A leucine in a loop, flanked by an arginine and an aspartate, marks this site on the primate protein ArfGAP with dual PH domains 2. The binder is an antibody Fv. All effects on binding described here come from predicted structures, not from experiments.

Target sequence: MGDRERNKKRLLELLQAAGTGNAHCADCGAADPDWASYKLGIFICLNCSGVHRNFPDISKVKSVRLDFWDDSIVEGLKGTMDSS

Starting design: VH: EVQLVESGAEVKKPGASVKVSCKASGYTSTHSYIHWVRQAPGQRLEWMGWIHDESPDTKYSQKFQDRVTITRDTSASTAYMELSSLRSEDTAIYYCARLETRYDSDDDGVVLIGIAYWGQGTLVTVSS VL: QSALTQPASVSGSPGQSITISCTGTSSDIGGYNYVSWFQQHPGKAPKLMLYDVSKRPSGVSSRFSGSKSGNTASLTISGLQAEDEADYYCSSIASGLESVFGGGTKLTVL

Structure prediction before any mutation:
């Protein structure tokens, strides 16, 4: 299993973890949010990811499906989620 | 410039299978997805599924998941769509199309543009 | 998967403006603002005219504009020309990069 496939699985597990609320966009509540602010530690939908790009000082966004996620970025996302 | 060239028209009998190829050239450095979309005569565009251009990642429309297989040959820059158990209502033009993205250095991430690059279409006719 | 509803046909005269509607639900158009519009001439592949509701790809005329209100997206073509006669499809890109298309609208230029 390559790094891309492993990290995609890790992100999907975070997205669907019970009791976290991650299965819905943190901003608007839309289901299946497959974008993330890795600076804010939240999952967001495609539409809200576009809004976040207007505020680069507070949010950095990647797509779960379109972007490559190295291990350090995934760990950073988890760490921010845990501390909030 | 991204170009997609599909294989030629096919005539098939009910119950057979068809495999359409889609050769890509001119890719940017950003990896993306090849979508398959069909259009029966006088009908709407209908999404069938996609495949990632580097990993084995695929997704299928619920309608087609039992009969469609999407694969690729990375060394030939070619994607394939195989539809089995053909019926007369499968007579359609089959398009491959590539999702366009742009890299945003501020986010170290991609921006979604849309399905901007289309093959010329492959007519598949299913008749007895 | 849900279908998007478009009028079957619209018509206009050269120089006029026309609008084509695309109505979905809160699960697609209303919840996801990522709306695309495609133009398709007979025998040709679709061409992306607008994405993200209102953005134009390079090379698309500013006569094509888009908007969204609630569960309805709209394509407006101003200064209508003969070559605008074509089928027009709206599309929404859902989570997981699935595409949902409208039924298409035939534009006739009189």
């Amino acid at each position: 299993m390559g790094d891309r496939e492993r990290n995609k699985k890790r992100l999907l597990e975070l997205l669907q973890a019970a009791g976290t609320g991650n299965a819905h966009c943190a901003d608007c509540g839309a289901a299946d949010p497959d974008w993330a602010s890795y600076k804010l530690g939240i999952f967001i939908c495609l539409n809200c990811s576009g809004v976040h790009r207007n505020f680069p000082d507070i949010s950095k966004v990647k797509s779960v499906r379109l972007d490559f996620w190295d291990d350090s970025i995934v760990e950073g996302l988890k760490g921010t989620m845990d501390s909030s | 410039e991204v170009q997609l060239v599909e294989s030629g028209a096919e005539v098939k009998k009910p119950g057979a299978s068809v495999k359409v190829s889609c050769k890509a050239s001119g890719y940017t450095s950003t990896h993306s997805y090849i979508h398959w979309v069909r259009q029966a005569p006088g009908q709407r565009l209908e999404w069938m599924g996609w495949i990632h251009d580097e990993s084995p990642d695929t997704k299928y429309s619920q309608k087609f998941q039992d009969r469609v297989t999407i694969t690729r040959d990375t060394s030939a820059s070619t994607a394939y769509m195989e539809l089995s158990s053909l019926r007369s209502e499968d007579t359609a033009i089959y398009y491959c199309a590539r999702l366009e993205t742009r890299y945003d250095s501020d986010d170290d991430g991609v921006v979604l543009i849309g399905i901007a690059y289309w093959g010329q279409g492959t007519l598949v006719t299913v008749s007895s | 998967q849900s279908a998007l509803t478009q009028p079957a046909s619209v018509s206009g005269s050269p120089g006029q403006s026309i609008t084509i509607s695309c109505t979905g639900t809160s699960s697609d158009i209303g919840g996801y603002n990522y709306v695309s519009w495609f133009q398709q001439h007979p025998g040709k592949a679709p061409k992306l005219m607008l994405y993200d509701v209102s953005k134009r790809p390079s090379g698309v005329s500013s006569r094509f504009s888009g908007s969204k209100s609630g569960n309805t997206a709209s394509l407006t073509i101003s200064g209508l020309q003969a070559e605008d006669e074509a089928d027009y499809y709206c599309s929404s890109i859902a989570s997981g990069l699935e595409s949902v298309f409208g039924g298409g609208t035939k534009l006739t230029v009189l």

Numbering is sequential along each chain, and residues without a heavy-chain or light-chain label belong to the target. Initially, heavy-chain Tyr33, Thr101 and Val110 and light-chain Leu97 surround that leucine, Leu66. Each mutant is compared with the reference, the best design so far.

## Mutant 1

Heavy-chain Asp107Ser (CDR-H3) with light-chain Ser95Asp (CDR-L3) leaves predicted binding about the same. The new serine only grazes Arg53, against which its predecessor packed. The light-chain aspartate gives up hydrogen bonds to Asp34 and the Asp32 backbone, with no evident net cost. Neither change is kept.

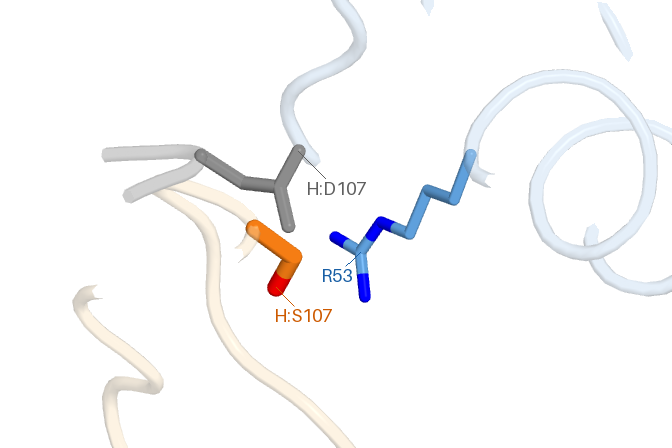
Heavy-chain Asp107Ser beside Arg53, with the old side chain gray, the new one orange and target residues blue. In every panel, a dashed line is a polar contact in that particular model; some don't hold up in repeat predictions, and the text doesn't count them.

## Mutant 2

With heavy-chain Asp108Pro and Leu112Met, both in CDR-H3, the design is far less likely to bind, by the model. It cannot be placed reliably on the target. Previously, the aspartate held Lys62 through a salt bridge and a backbone hydrogen bond, and the leucine touched Leu46. Proline lacks both charge and an amide hydrogen, a plausible but unisolated cause.

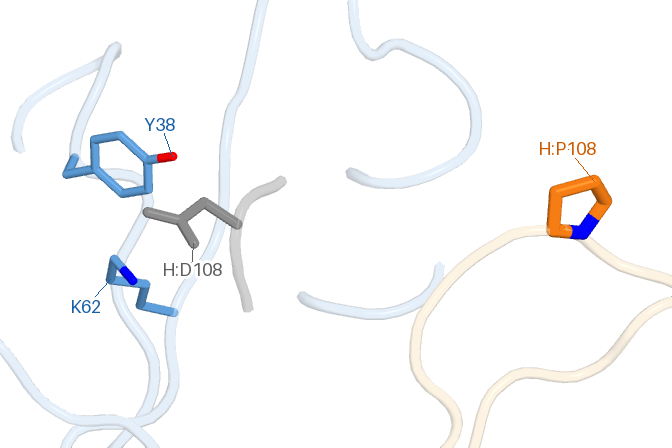
Heavy-chain Asp108Pro overlaid on the reference pose, near Tyr38 and Lys62.

## Mutant 3

Heavy-chain His31Asn (CDR-H1) and light-chain Ser95Asp greatly improve the modelled interface. Where histidine only brushed Leu66, asparagine hydrogen-bonds to the backbone of Arg65 and Leu66 and rests against Arg4. The aspartate now packs against Pro33, Asp34, Cys45 and Leu46 and bonds to the backbone of Asp34 and Leu46, despite sharing Asp34's charge. It made almost no contact in mutant 1, so its fit appears to depend on context. This mutant becomes the reference.

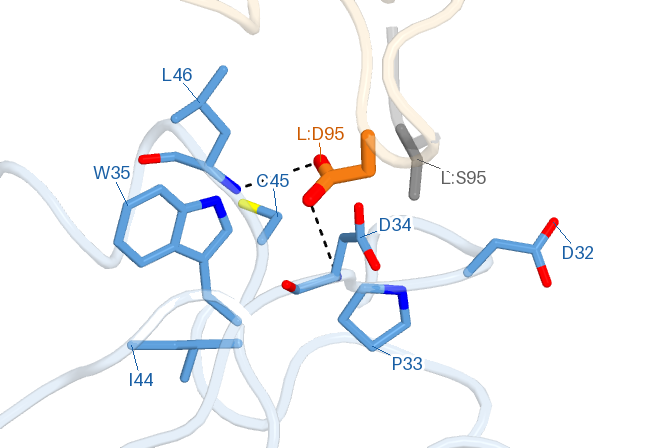
Light-chain Ser95Asp among Asp32, Pro33, Asp34, Cys45 and Leu46.

## Mutant 4

Heavy-chain His52Phe (CDR-H2) and Thr101Ser (CDR-H3) are together expected neither to help nor to hurt. Phenylalanine meets Arg65, whereas histidine made little contact, but the smaller serine largely releases Leu66. New salt bridges to Lys8 and Asp32 may offset packing lost elsewhere. The reference stands.

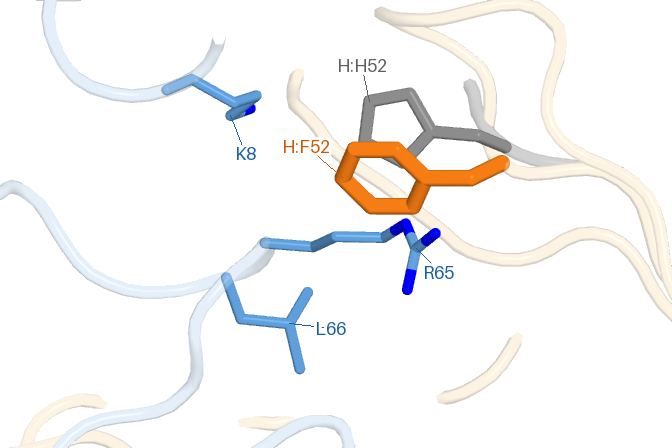
Heavy-chain His52Phe with Lys8, Arg65 and Leu66.

## Mutant 5

Combining heavy-chain Asp107Pro with the light-chain reversion Asp95Ser gives a far poorer predicted binder. Proline loses the Arg53 contact, and neighbouring heavy-chain Asp106 loses its backbone bond to Lys60, suggesting a distorted loop. The serine returns to Asp32, abandoning the broader patch around Asp34 and Leu46.

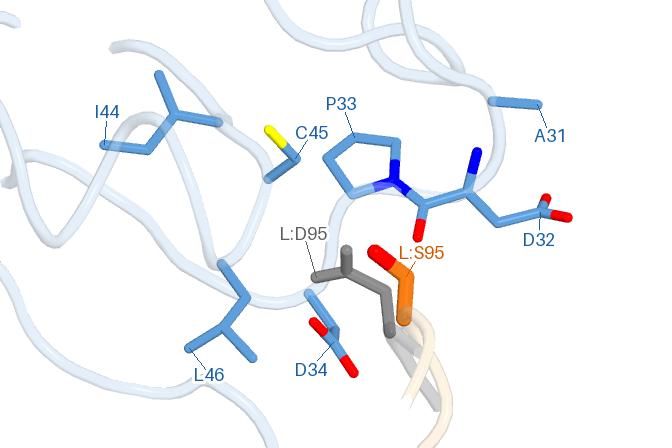
Light-chain Asp95Ser near Asp32, Asp34 and Leu46.

## Mutant 6

Heavy-chain Asp108Glu and Val111Pro, both in CDR-H3, are expected to hurt severely. No dependable pose emerges. The aspartate had engaged Tyr38 and Lys62, while the valine scarcely reached Arg53. Since charge is preserved, glutamate's extra length or proline's backbone constraint may be responsible.

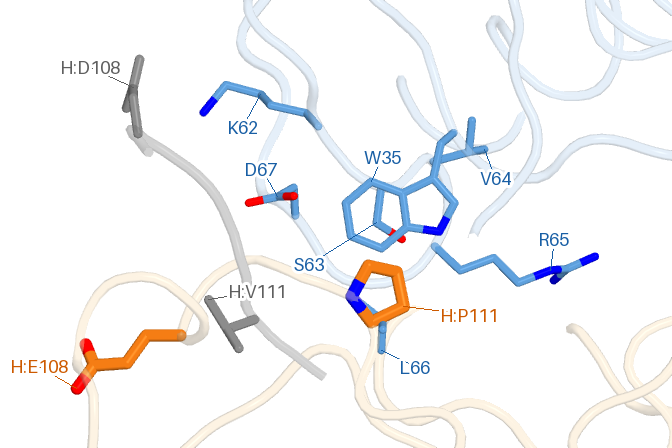
Heavy-chain Asp108Glu and Val111Pro overlaid on the reference pose, with Trp35 and Lys62 through Asp67.

## Mutant 7

After heavy-chain Asn31Met and His52Arg, the modelled interface deteriorates sharply. Methionine touches Arg4 and Leu66, but its side chain cannot reproduce asparagine's hydrogen bonds to the target backbone. Arginine gains a salt bridge to Glu5 while bringing positive charge close to Lys8. Lost bonds and repulsion could both contribute.

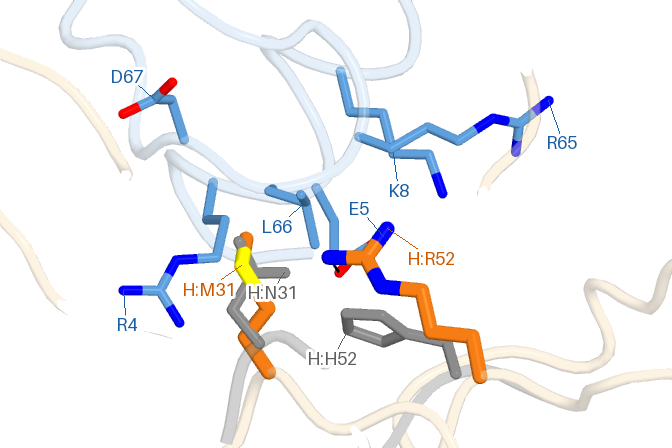
Heavy-chain Asn31Met and His52Arg with Arg4, Glu5, Lys8, Arg65 and Leu66.

## Mutant 8

Heavy-chain Asn31His plus light-chain Asp95Arg makes binding much less likely, by the model. Both positions lose their hydrogen bonds to the target backbone and keep only glancing contacts. The pose shifts, and heavy-chain Leu99 and Thr101 leave Leu66. Although arginine might seem suited to Asp32 and Asp34, it forms no salt bridge with either.

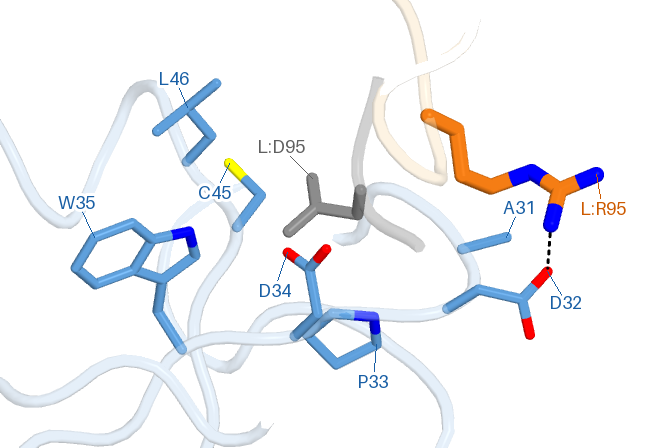
Light-chain Asp95Arg near Ala31, Asp32, Asp34 and Leu46.

## Mutant 9

Light-chain Tyr32Asn (CDR-L1) and Leu97Phe (CDR-L3) yield a better predicted binder. Asparagine hydrogen-bonds to Asn47, which tyrosine hardly touched. Phenylalanine keeps Leu66 and exchanges Arg65 for Asp34 and Trp35, its broad ring plausibly bridging the two hydrophobic side chains. Heavy-chain contacts also rearrange: heavy-chain His52 bonds to the Arg65 backbone and heavy-chain Glu54 pairs with Arg4. Both changes enter the reference.

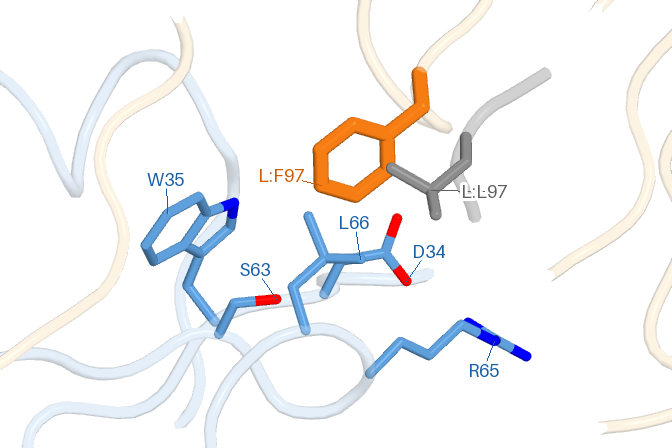
Light-chain Leu97Phe with Asp34, Trp35, Arg65 and Leu66.

## Mutant 10

Heavy-chain Asp107Ser with light-chain Phe97Leu is expected to hurt greatly. Serine loosens the Arg53 contact, and leucine trades Asp34 and Trp35 for Arg65. The two CDR-H2 interactions just gained disappear. Because the serine was tolerated in mutant 1, losing the ring seems the likelier cause, though the backgrounds differ.

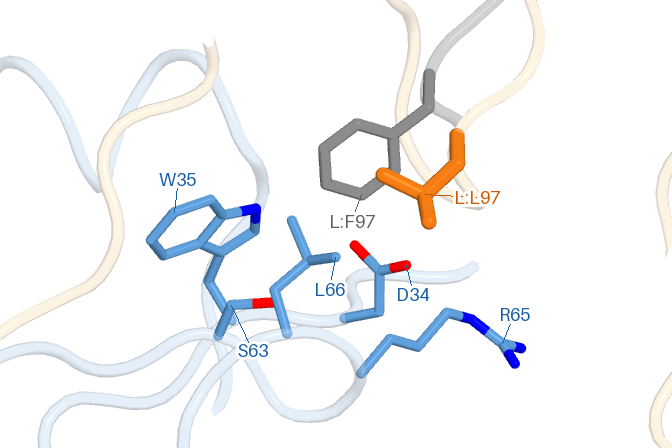
Light-chain Phe97Leu with Asp34, Trp35, Arg65 and Leu66.

## Mutant 11

With heavy-chain Tyr33Leu (CDR-H1) and light-chain Gly31Arg (CDR-L1), the modelled interface deteriorates. Tyrosine lay against both Arg65 and Leu66, whereas leucine reaches only Leu66. The light-chain arginine merely skims Cys28, Asn47 and Cys48, apparently offering little in return.

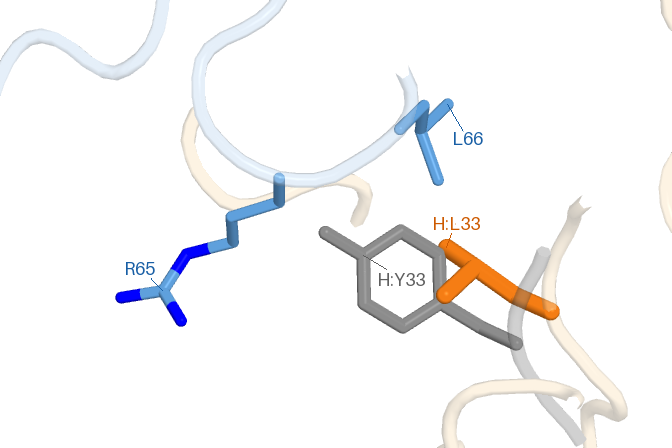
Heavy-chain Tyr33Leu beside Arg65 and Leu66.

## Mutant 12

Heavy-chain His52Glu and Glu54Leu, both in CDR-H2, produce a comparable predicted binder. The new glutamate replaces a bond to the Arg65 backbone with a salt bridge to Lys8. Leucine still touches Arg4 but cannot pair with its charge. One salt bridge may substitute for another, and the reference is retained.

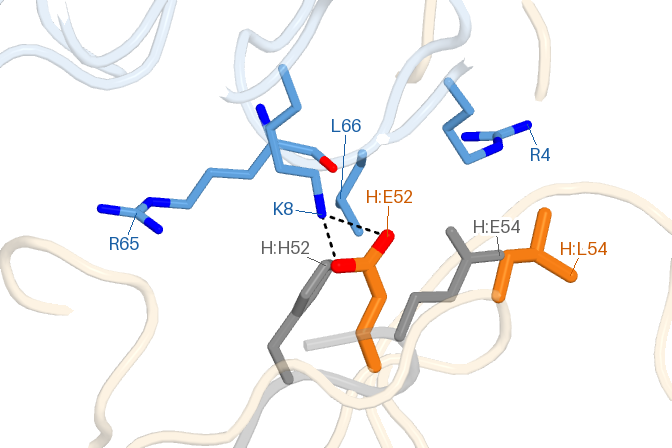
Heavy-chain His52Glu and Glu54Leu with Arg4, Lys8 and Arg65.

## Mutant 13

Carrying heavy-chain Tyr33Leu and Asp107Ser, the design is less likely to bind, by the model. Here serine is well engaged, hydrogen-bonding with Tyr38, Arg53 and Val61, but leucine again misses Arg65. The decline shared with mutant 11 points to the tyrosine ring, although neither mutant tests it alone.

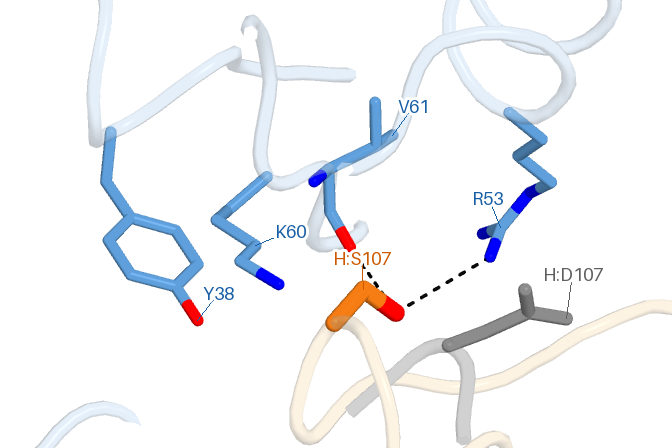
Heavy-chain Asp107Ser among Tyr38, Arg53, Lys60 and Val61.

## Mutant 14

Heavy-chain Gly109Ala (CDR-H3) and light-chain Ser26Leu (CDR-L1) make a much poorer predicted binder. Both positions keep the same faint contacts, which leaves the result locally unexplained. Further away, CDR-H2 loses bonds to Arg4, Lys8 and Arg65. Glycine may permit a loop conformation that alanine resists.

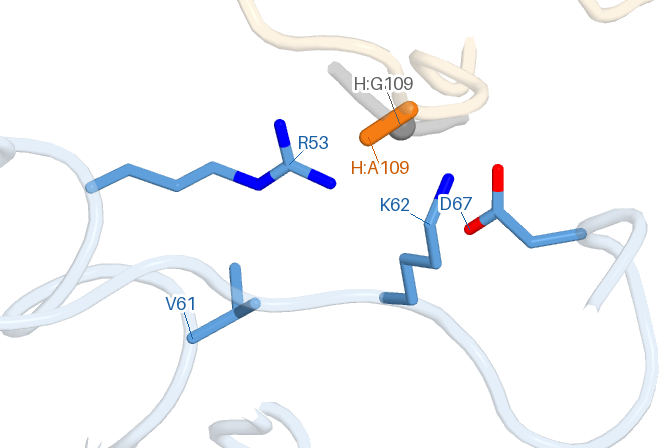
Heavy-chain Gly109Ala near Arg53, Val61, Lys62 and Asp67.

## Mutant 15

Heavy-chain Val110Phe (CDR-H3) and light-chain Phe97Val are expected to hurt badly. The model finds no reliable placement. The original valine packed against Leu66 and Asp67 while its backbone bonded to Arg53 and Asp67. A ring may crowd that position, and the smaller light-chain residue may leave Trp35 uncovered.

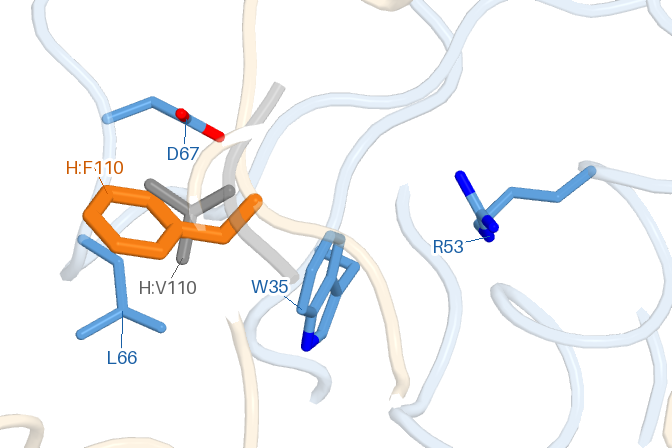
Heavy-chain Val110Phe with Trp35, Arg53, Leu66 and Asp67.

## Mutant 16

Under heavy-chain Val110Ile and light-chain Ser26Val, the modelled interface is essentially unchanged. Isoleucine, branched like valine, preserves its packing and backbone bonds. The light-chain valine loses only a marginal contact with Asn47. Neither change is adopted.

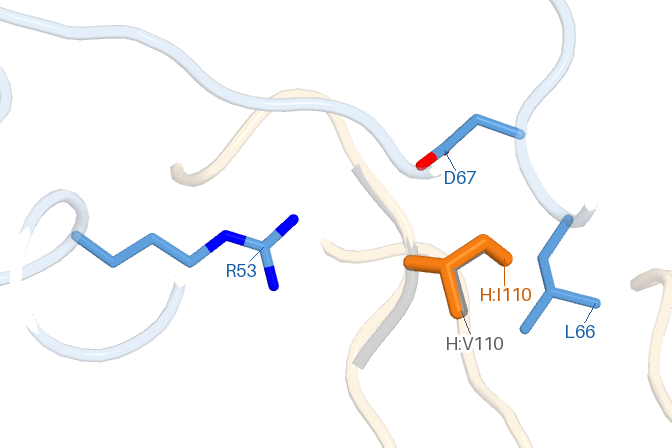
Heavy-chain Val110Ile with Arg53, Leu66 and Asp67.

## What the predictions favor

The best design is mutant 9, carrying heavy-chain His31Asn and light-chain Tyr32Asn, Ser95Asp and Leu97Phe. It is a far better predicted binder than the start, with moderate confidence in its modelled interface.

Final sequence: VH: EVQLVESGAEVKKPGASVKVSCKASGYTSTNSYIHWVRQAPGQRLEWMGWIHDESPDTKYSQKFQDRVTITRDTSASTAYMELSSLRSEDTAIYYCARLETRYDSDDDGVVLIGIAYWGQGTLVTVSS VL: QSALTQPASVSGSPGQSITISCTGTSSDIGGNNYVSWFQQHPGKAPKLMLYDVSKRPSGVSSRFSGSKSGNTASLTISGLQAEDEADYYCSSIADGFESVFGGGTKLTVL

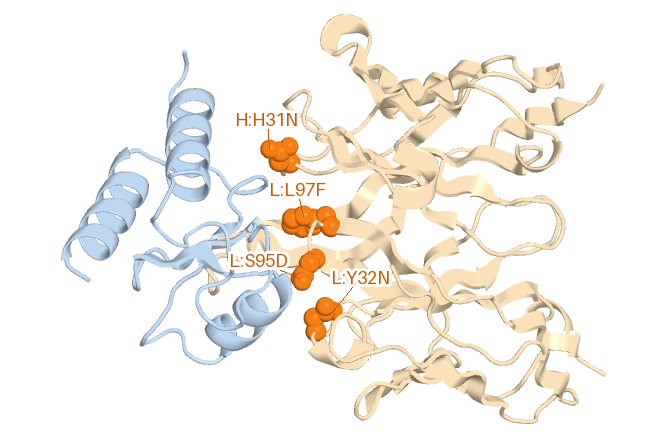
The final complex, with the target pale blue, the binder pale orange and side chains that differ from the start as orange spheres.

Because changes came in pairs, preferences at single positions are inferences. The predictions favor enclosing Leu66 with aromatic rings at heavy-chain 33 and light-chain 97, the latter also reaching Trp35, and with valine or isoleucine at heavy-chain 110. Short polar side chains suit the surroundings: asparagine at heavy-chain 31 for the Arg65 backbone, and at light-chain 32 for Asn47. Light-chain Asp95 also appears favored, although it is not among the final design's main contacts.

The target's basic residues call for acidic partners, notably heavy-chain Asp108 for Lys62 and CDR-H2 carboxylates for Arg4 or Lys8. The predictions argue against proline at heavy-chain 107, 108 or 111, alanine at heavy-chain 109, a bulky ring at heavy-chain 110, and arginine at heavy-chain 52 or light-chain 95.